# A nanobody on the strand and helix of ribosomal protein S24e

## How the starting design sits

The target is 30S ribosomal protein S24e, a protein of the small ribosomal subunit; the chain used here may be one domain of it. The binder is a nanobody, a single antibody domain that reaches its target mainly through three loops, CDR1, CDR2 and CDR3. All structures and outcomes here come from a structure prediction model; no assay has measured any of them.

Target sequence: MWGEKMEIIIQEEKYNPFLKRKELKILAKHENEPTPSKEMIKNFLREKFGVDDSQIEIDFILSRVGLPESFIKAKIYDEKREVKKVEAQPTQSGEGAKQ

Starting nanobody sequence: DVQLVESGGGLVQAGGSLRVSCAASGRTSLLQEMGWFRQAPGKEREFVAAINLLGGNTYYADSVKGRFTISRDSAKNTVYLQMNSLKPEDTAVYYCAASRAYRLEPSPRREDYDYWGQGTQVTVSS

Computed backbone of the complex, before any changes:
């Protein structure tokens, strides 16, 4: 779900042969658009590099104060990694379960 | 450090067809958008067509819609401009251009392109 005015620029791409990964610095310009989400950046990276979620790690997305720009650091691993999808899911109604 | 090399230009009769190609080399993973501009003698360089390399969205100048088709190869390092129903008015040097910026809709503005080729001459005789 890209905004019509969003621009994505890969500012740096470095390959780390010891860790077998690409290390990326990305600038997003999002005039009149919200800060890009992790899912938006993952979609871009999946399509750009032909990889899946198990190869992508988003280190951070930082919005610049007063500017419609965000800086992203990300990694793309050569090999697929196991990703635990439910690890952060909280107990839904533990305090209200009595009845 | 990206280089763009055009090929496929030449002389063709009006009503004919021609395909020009642009091959990108160097750090091509930085490229997000590629397109074509053209310049006739005594005129400003004008937009022809562009393609977003990721999703394949295209944008065409009104003067070429329906006659020209921009496409890319599967490796996304080469773009093509298929020119059909050529007119003498299409005579120009055709320049390949490329941008590092991903945009959902490709830009028709020259200032949005970072890299340029040397150009290839297309001449349409009446």
């Amino acid at each position: 779900m890209w905004g019509e005015k969003m621009e994505i620029i890969i500012q740096e791409e470095k390959y780390n042969p010891f860790l077998k990964r690409k290390e990326l610095k990305i600038l997003a310009k999002h005039e009149n658009e919200p800060t890009p989400s992790k899912e938006m950046i993952k979609n871009f990276l999946r399509e750009k590099f032909g990889v899946d979620d198990s190869q992508i790690e988003i280190d951070f997305i930082l919005s610049r104060v007063g500017l419609p720009e965000s800086f992203i650091k990300a990694k793309i691993y050569d090999e697929k990694r196991e990703v635990k999808k439910v690890e952060a899911q909280p107990t839904q109604s533990g305090e209200g379960a009595k009845q | 450090d990206v280089q763009l090399v055009e090929s496929g230009g030449g002389l063709v009769q009006a009503g004919g067809s021609l395909r020009v190609s642009c091959a990108a080399s160097g750090r091509t993973s930085l490229l997000q958008e590629m397109g074509w501009f053209r310049q006739a003698p005594g005129k400003e360089r004008e937009f022809v067509a562009a393609i977003n390399l990721l999703g394949g969205n295209t944008y065409y100048a009104d003067s070429v819609k329906g006659r020209f088709t921009i496409s890319r190869d599967s490796a996304k390092n080469t773009v093509y401009l298929q020119m059909n129903s050529l007119k003498p008015e299409d005579t120009a040097v055709y320049y390949c251009a490329a941008s590092r910026a991903y945009r959902l809709e490709p830009s028709p503005r020259r200032e949005d392109y970072d890299y340029w080729g040397q150009g290839t001459q297309v001449t349409v005789s009446s």

Residues are numbered sequentially along each chain, so nanobody positions may differ from those in antibody numbering schemes.

The binding site on the target combines a strand (E7 to E13), a helix (N43 to F49) and a loop carrying W2 and M6. It mixes greasy residues, such as W2, I8, I10 and F44, with charged ones, such as E7, E13, E47 and K48.

The nanobody spreads its loops across this surface. In CDR1, the side chains of R27 and S29 hydrogen-bond to the target's E13, R27 to its backbone. The backbones of S29 and L31 hydrogen-bond to the target's K48, while L30 rests on I10 and Q32 on F44. In CDR2, L54 sits over the target's helix. CDR3 follows the strand: R100 hydrogen-bonds to the backbone of I10 and Q11, A101 touches I9, Y102 covers W2, I8 and F44, and R103 pairs with E7. Each mutant below is compared with the working design, the best one so far.

## Where CDR2 and CDR3 meet the helix

The first mutant combines L54K and Y102E. In the working design, L54 lies against the target's F44, E47 and K48. Y102 lies against W2, I8 and F44, and its backbone hydrogen-bonds with that of I8. The pair of changes, within the binding region of the binder, is predicted to disfavor binding to the target strongly, so the working design stays as it is. The model settles on no reliable placement, so the new contacts cannot be read. A likely reason is that both changes put charge where greasy side chains had covered greasy target residues, though the pair does not show which matters more.

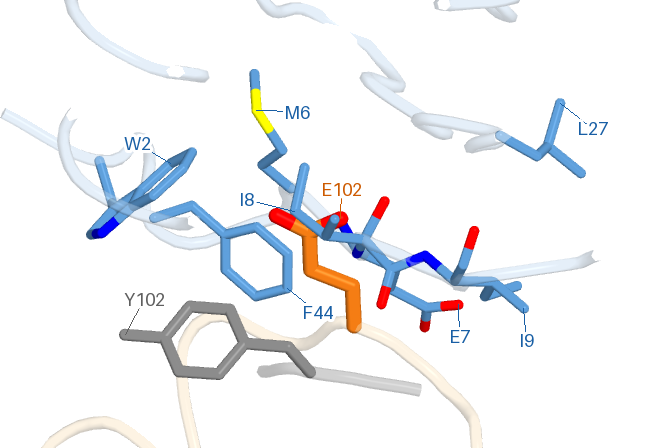
The Y102E change near the target's W2, I8 and F44, laid onto the earlier design's pose, with the old side chain in gray, the new one in orange and the target's residues in blue. Dashes in these pictures mark polar contacts in a single prediction; the description keeps to bonds found in a majority of the models.

The next mutant changes the same two positions to L54N and Y102V, so the same contacts with the target's helix, W2 and I8 are at stake. As a result of L54N and Y102V together, predicted affinity decreases by a large margin, and neither change is kept. Again there is no dependable pose to inspect. Asparagine is polar and valine is much smaller than tyrosine, so the mutant probably covers the greasy patch less well, but the two effects cannot be separated.

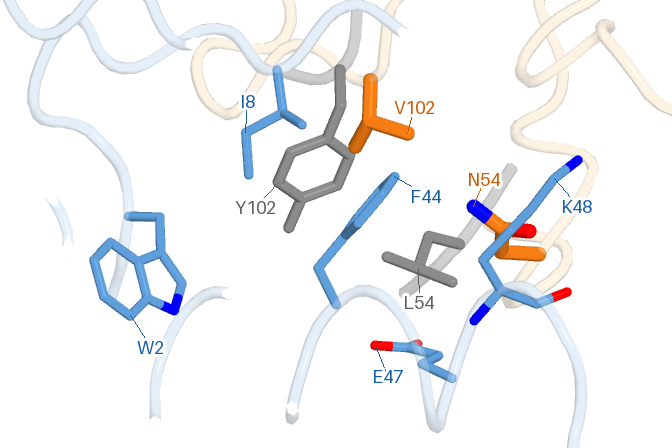
The L54N and Y102V changes, drawn with the target's W2, I8, F44, E47 and K48.

## Along the strand, around E7

R103Y is a single change in CDR3. R103 lies against the target's E7 and forms a salt bridge with it, a pairing of opposite charges. Flag on R103Y: a possible large affinity loss, by prediction, and R103 stays in the working design. The mutant's placement is too uncertain to give new contacts. Tyrosine carries no positive charge to answer the negative charge of E7, which is the likeliest reason.

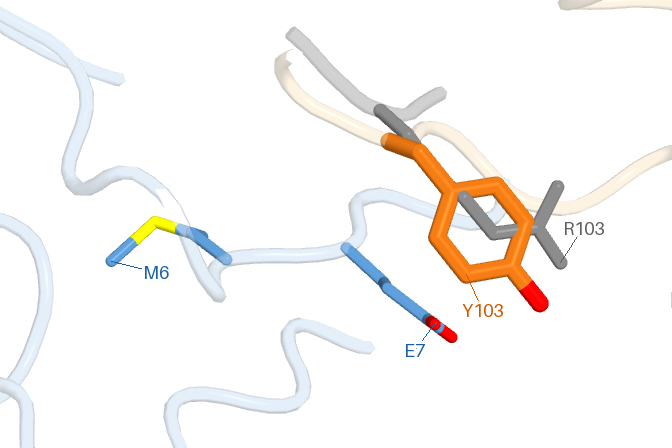
The R103Y change beside the target's M6 and E7, laid onto the earlier design's pose.

The next mutant joins L31Q in CDR1 to R103N in CDR3. L31 gives a backbone hydrogen bond to the target's K48, and R103 makes the salt bridge with E7. Together, L31Q and R103N within the binding region are predicted to disfavor binding to the target by a wide margin, and the working design is unchanged. No trustworthy contacts emerge for either new residue. Asparagine is neutral, so the lost charge pairing with E7 is a plausible cause, but the mutant does not isolate it from L31Q.

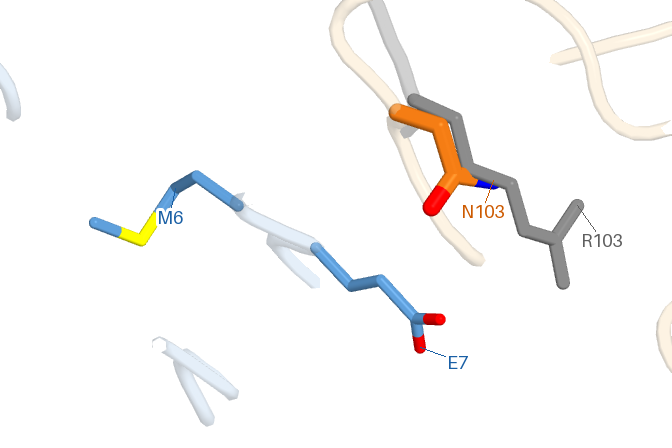
The R103N change, drawn with the target's M6 and E7.

L54D returns to CDR2, this time alone. L54 covers part of the target's helix at F44, E47 and K48. As a result of L54D, affinity is predicted to decrease, a plain loss rather than a large one, so L54 remains. The model gives no clear view of what D54 touches. Aspartate probably suits this spot poorly because it sets a negative charge near the ring of F44 and the like charge of E47, which the nearby K48 does not appear to offset.

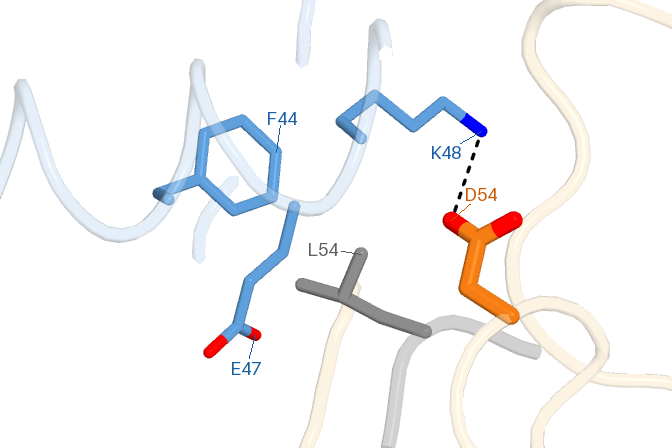
The L54D change over the target's F44, E47 and K48.

Another CDR3 mutant carries R100S and L104Y. The side chain of R100 hydrogen-bonds to the backbone of the target's I10 and Q11, while L104 has no lasting contact with the target. Flag on R100S with L104Y: a possible affinity loss, plain in size and predicted only. Neither change is carried forward. The new contacts remain unresolved. Serine is much shorter than arginine and may not reach the strand's backbone, although a contribution from L104Y cannot be excluded.

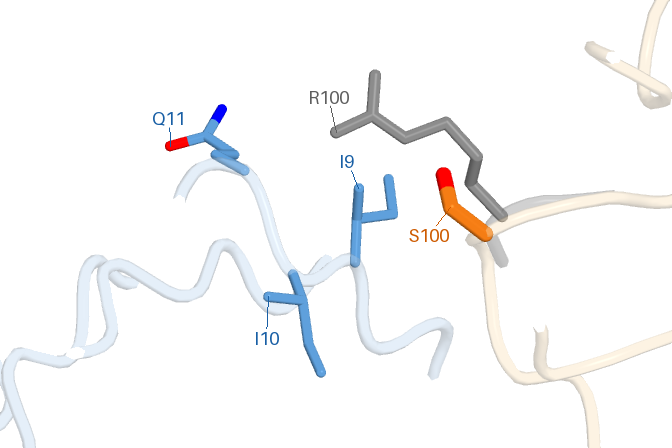
The R100S change beside the target's I9, I10 and Q11.

The next mutant pairs R27K in CDR1 with R103N in CDR3. R27's side chain hydrogen-bonds to the backbone of the target's E13, and R103 holds E7 by its salt bridge. R27K and R103N, both within the binding region of the binder, are together predicted to disfavor binding to the target strongly, and the working design keeps both arginines. The pose is again too unsure to interpret. Lysine keeps the positive charge at position 27 but asparagine does not at 103, so the lost charge near E7 is the simpler suspect, though not a proven one.

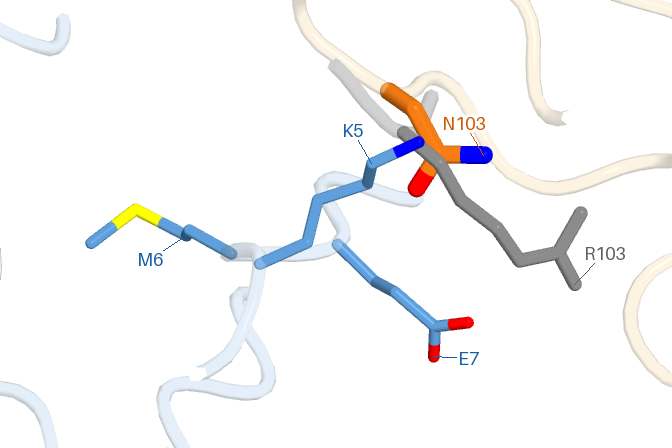
The R103N change, drawn with the target's K5, M6 and E7.

## CDR1, between the strand and K48

L30G is a single change in CDR1, where L30 rests against the target's I10. As a result of L30G, predicted affinity decreases by a large margin, and L30 stays. No reliable pose shows what the loop does instead. Glycine has no side chain to cover I10, which may account for part of the loss.

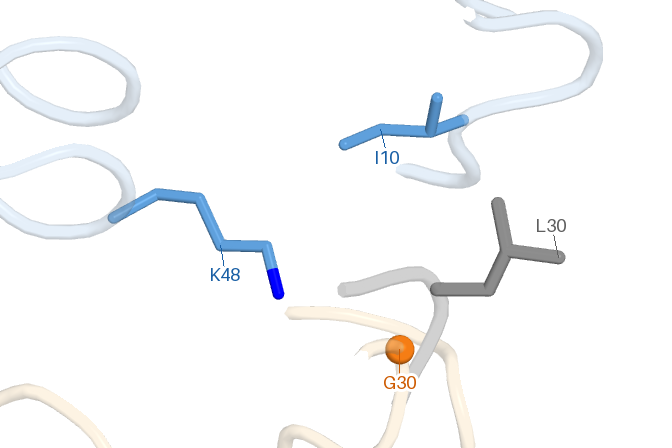
The L30G change near the target's I10 and K48.

The next mutant combines L31Y in CDR1 with R103K in CDR3. L31 meets the target's K48 through a backbone hydrogen bond, and R103 both touches E7 and forms a salt bridge with it. Flag on L31Y with R103K: a possible no-op for affinity, by prediction, so the working design is left as it was. Y31 keeps the backbone hydrogen bond to K48, and K103 still lies against E7, though without a clear salt bridge. Nearby, T28 and Q32 gain hydrogen bonds to K48, while S29 loses its own, L30 leaves I10 and Q32 leaves F44. Lysine keeps the positive charge facing E7, which may be why this mutant holds its ground.

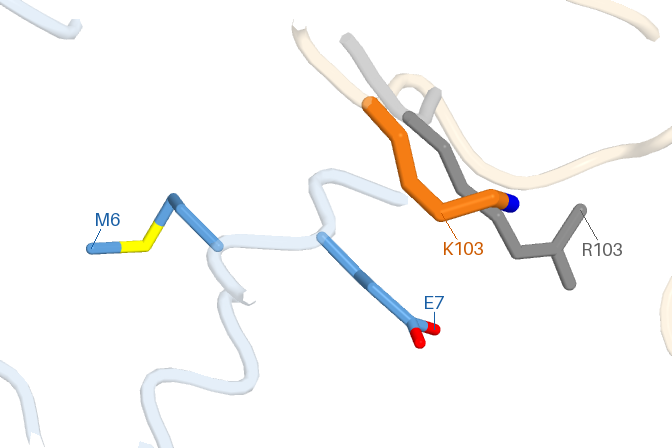
The R103K change beside the target's M6 and E7.

The next mutant places isoleucine at two positions, L31I in CDR1 and L54I in CDR2. L31 offers K48 its backbone, and L54 covers the target's F44, E47 and K48. L31I and L54I within the binding region are together predicted to favor binding to the target, a plain gain, and both enter the working design. I31 and I54 keep the contacts of the leucines they replace. Around them, Q32 exchanges its contact with F44 for a hydrogen bond to K48, and A101 now touches E7. Isoleucine preserves greasy bulk at both sites, but the contacts do not explain the gain or divide it between the changes.

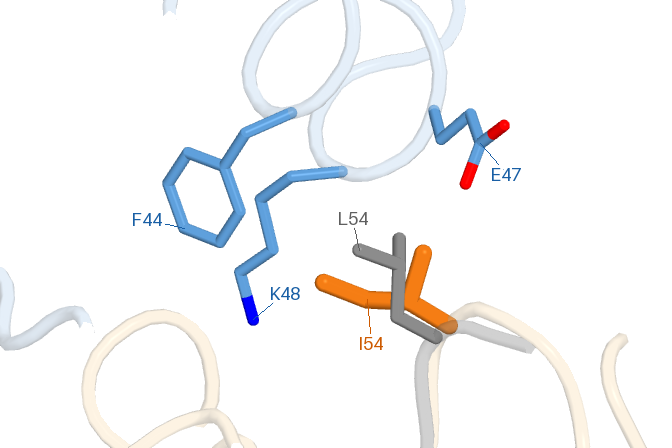
The L54I change over the target's F44, E47 and K48.

The next mutant has I31F and R103G. I31 makes the backbone hydrogen bond to the target's K48, and R103 the salt bridge with E7. As a result of I31F and R103G together, affinity is predicted to decrease greatly, and both changes are dropped. The nanobody now sits differently on the target: F31 has no stable contact, and G103 only grazes E4 and K5. Glycine cannot supply the charge that pairs with E7, a likely contributor, but the shifted pose and the second change prevent a firm assignment.

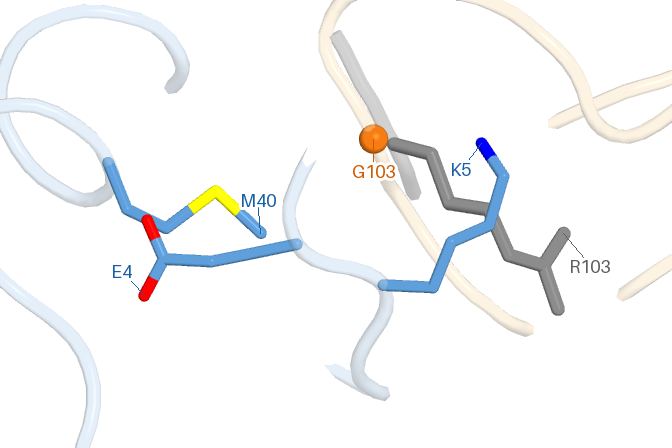
The R103G change near the target's E4, K5 and M40, with the old binder laid onto the new pose.

## The greasy patch of W2, I8 and F44

I54V and Y102V come next, in CDR2 and CDR3. I54 covers the target's F44, E47 and K48. Y102 now lies against I8 and F44, and still shares the backbone hydrogen bond with I8. Flag on I54V with Y102V: a possible large affinity loss, as predicted, and the working design keeps I54 and Y102. The model offers no secure placement. Both valines are greasy but smaller than what they replace, so the helix and I8 are probably less well filled, with the shares of the two changes unknown.

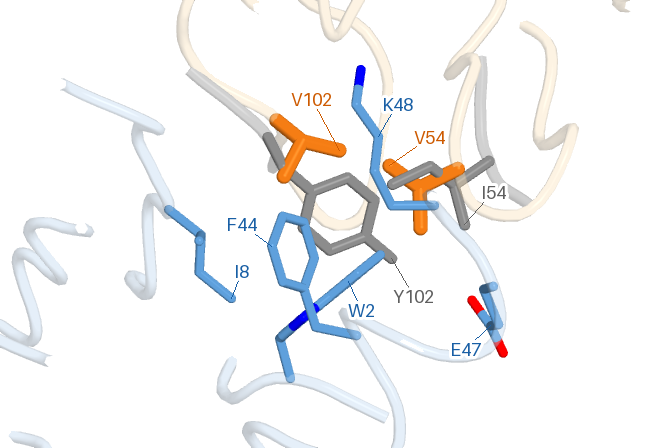
The I54V and Y102V changes, drawn with the target's W2, I8, F44, E47 and K48.

Y102F removes only the hydroxyl group of the tyrosine that covers the target's I8 and F44. Y102F within the binding region is predicted to have a neutral influence on binding to the target, so it is not adopted here. F102 keeps every contact of Y102, including the backbone hydrogen bond with I8. The aromatic ring, rather than the hydroxyl, seems to do the work.

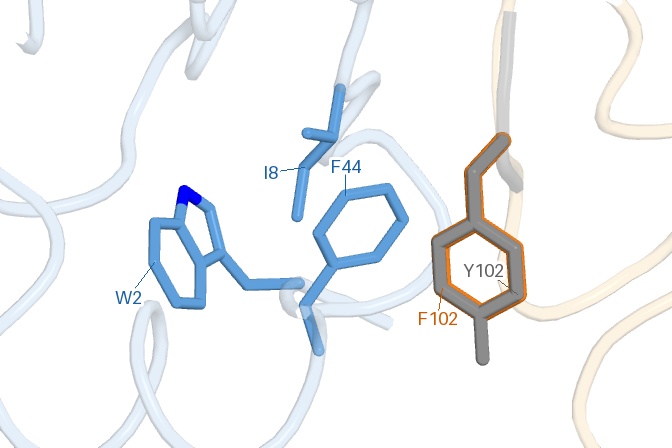
The Y102F change beside the target's W2, I8 and F44.

The next mutant combines S29T in CDR1 with Y102D in CDR3. S29 hydrogen-bonds to the target's E13 through its side chain and to K48 through its backbone, while Y102 covers I8 and F44. As a result of S29T and Y102D, affinity is predicted to decrease by a large margin, and neither is retained. No pose is firm enough to show the new contacts. Aspartate replaces a ring with a small charged group beside greasy residues, a likely source of trouble, though S29T may also play a part.

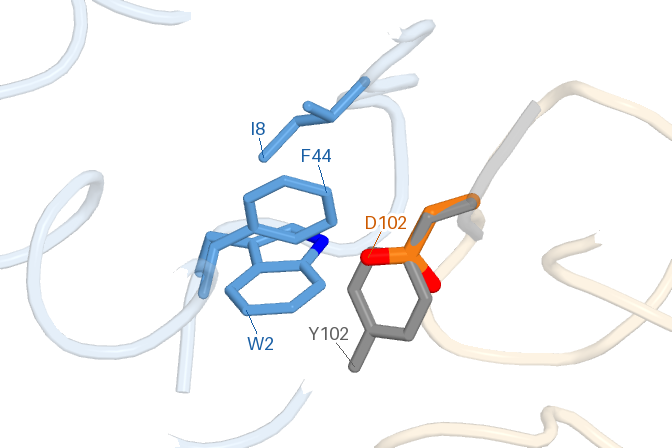
The Y102D change near the target's W2, I8 and F44.

## The outer edges of CDR1 and CDR2

L30F and G55Y add aromatic rings in CDR1 and CDR2. In the current working design, L30 only brushes the target's I10, and G55 has no lasting contact. Flag on L30F with G55Y: a possible affinity gain, plain in size and predicted, and both changes join the working design. F30 now spans I10, Q11, E12 and E13, while Y55 hydrogen-bonds to the backbone of F44 and lies against E47. Q32 gives up its contact with the side of K48. The larger side chains probably help by covering more of the target, but their shares cannot be separated.

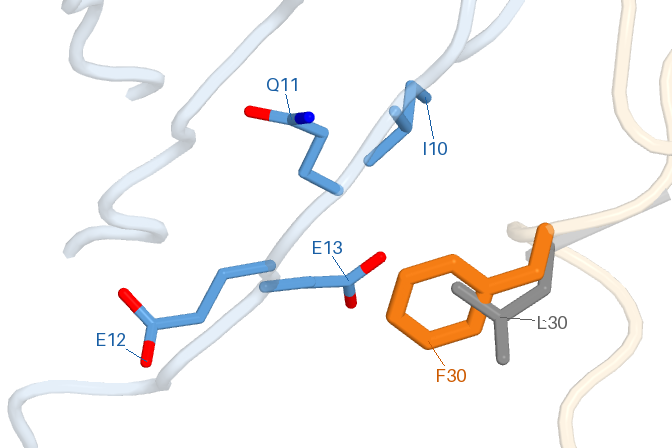
The L30F change along the target's I10, Q11, E12 and E13.

Y102F appears again, now alongside F30 and Y55. As before, Y102 lies against the target's I8 and F44 and shares a backbone hydrogen bond with I8. In this setting, Y102F within the binding region is predicted to favor binding to the target, a plain gain, and F102 is carried forward. F102 keeps the old contacts and adds W2. Y55 also turns to W2, touching it and hydrogen-bonding to it while losing its bond to the backbone of F44, and S29 now meets F49. A ring without a hydroxyl may suit this greasy patch better, but since the same change was neutral earlier, its benefit seems to depend on its surroundings.

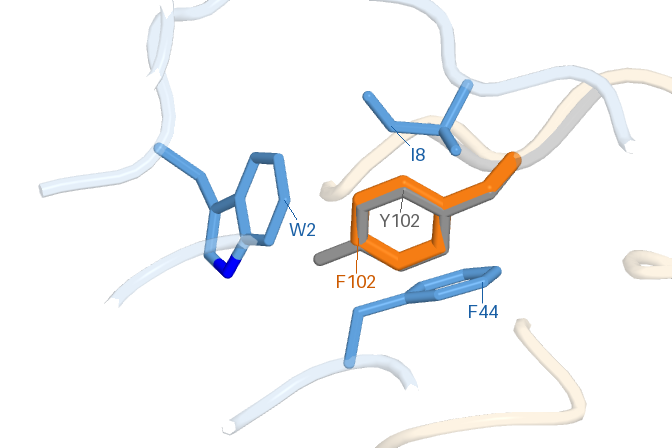
The Y102F change in the updated design, with the target's W2, I8 and F44.

The next mutant carries S29Y in CDR1 and F102V in CDR3. S29 hydrogen-bonds to the target's E13, gives K48 a backbone hydrogen bond and touches F49. F102 covers W2, I8 and F44 and shares the backbone hydrogen bond with I8. As a result of S29Y and F102V, predicted affinity decreases by a large margin, and the working design keeps S29 and F102. Y29 still touches E13 and F49 and keeps its backbone bond to K48, but loses the hydrogen bond to E13. V102 touches only I8, without the backbone bond. Elsewhere, F30 leaves E12, Y55 loses its hydrogen bond to W2, and K76 in the framework loses one to the backbone of E47. Valine is probably too small to fill the space of the ring, though S29Y may contribute to the loss.

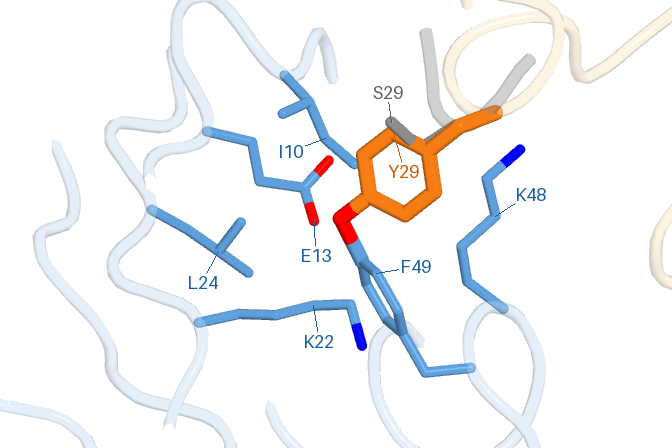
The S29Y change, drawn with the target's I10, E13, K22, L24, K48 and F49.

## The finished interface

The best design overall is the working design with F102 in place. It differs from the start by L30F, L31I, L54I, G55Y and Y102F, and its predicted binding is far better than that of the start.

Final nanobody sequence: DVQLVESGGGLVQAGGSLRVSCAASGRTSFIQEMGWFRQAPGKEREFVAAINLIYGNTYYADSVKGRFTISRDSAKNTVYLQMNSLKPEDTAVYYCAASRAFRLEPSPRREDYDYWGQGTQVTVSS

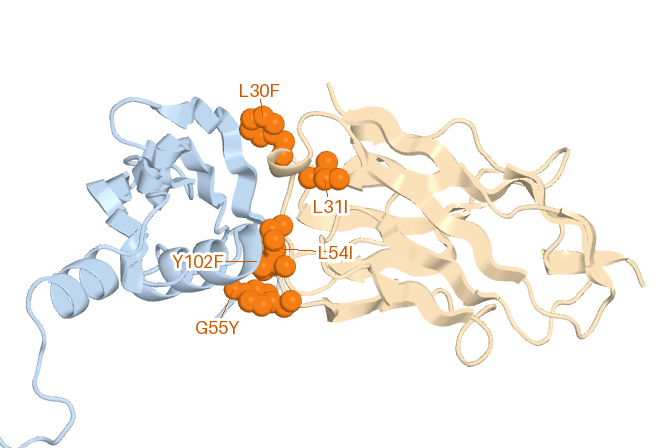
The whole final complex, with the target in pale blue, the binder in pale orange and the side chains that differ from the start as orange spheres.

## What this target wants from a binder

The predictions favor an aromatic residue at position 102, set against the target's W2, I8 and F44. Phenylalanine does at least as well as tyrosine. Valine, aspartate and glutamate all appear in mutants with large predicted losses, though always beside another change.

At position 54, over the target's F44, E47 and K48, the predictions favor a greasy side chain the size of leucine or isoleucine. Aspartate alone is predicted to weaken binding; lysine, asparagine and valine also fare badly, but only in combinations.

Position 103 calls for a positive charge facing the target's E7. Tyrosine alone costs a great deal in prediction, and asparagine and glycine appear only in losing pairs. Lysine seems tolerable, on the evidence of one pair. Arginine at 100, hydrogen-bonded to the strand's backbone, also looks worth keeping, though its replacement was never tested alone.

In CDR1, position 30 favors a sizeable greasy side chain near the target's I10. Glycine is predicted to be costly, while phenylalanine reaches further along the strand. Its gain is shared with Y55, whose ring comes to meet W2 and the helix. Position 31 meets K48 through its backbone, so its side chain may matter less; isoleucine is in the best design, but no change there was tested alone. Serine at 29 fits well between E13, K48 and F49, and the predictions give no reason to enlarge it.

Overall, the predictions favor broad greasy and aromatic cover over W2, I8, I10 and F44, with a positive charge kept for E7. They advise against charged or undersized side chains on the greasy patch, and against giving up the positive charge at 103.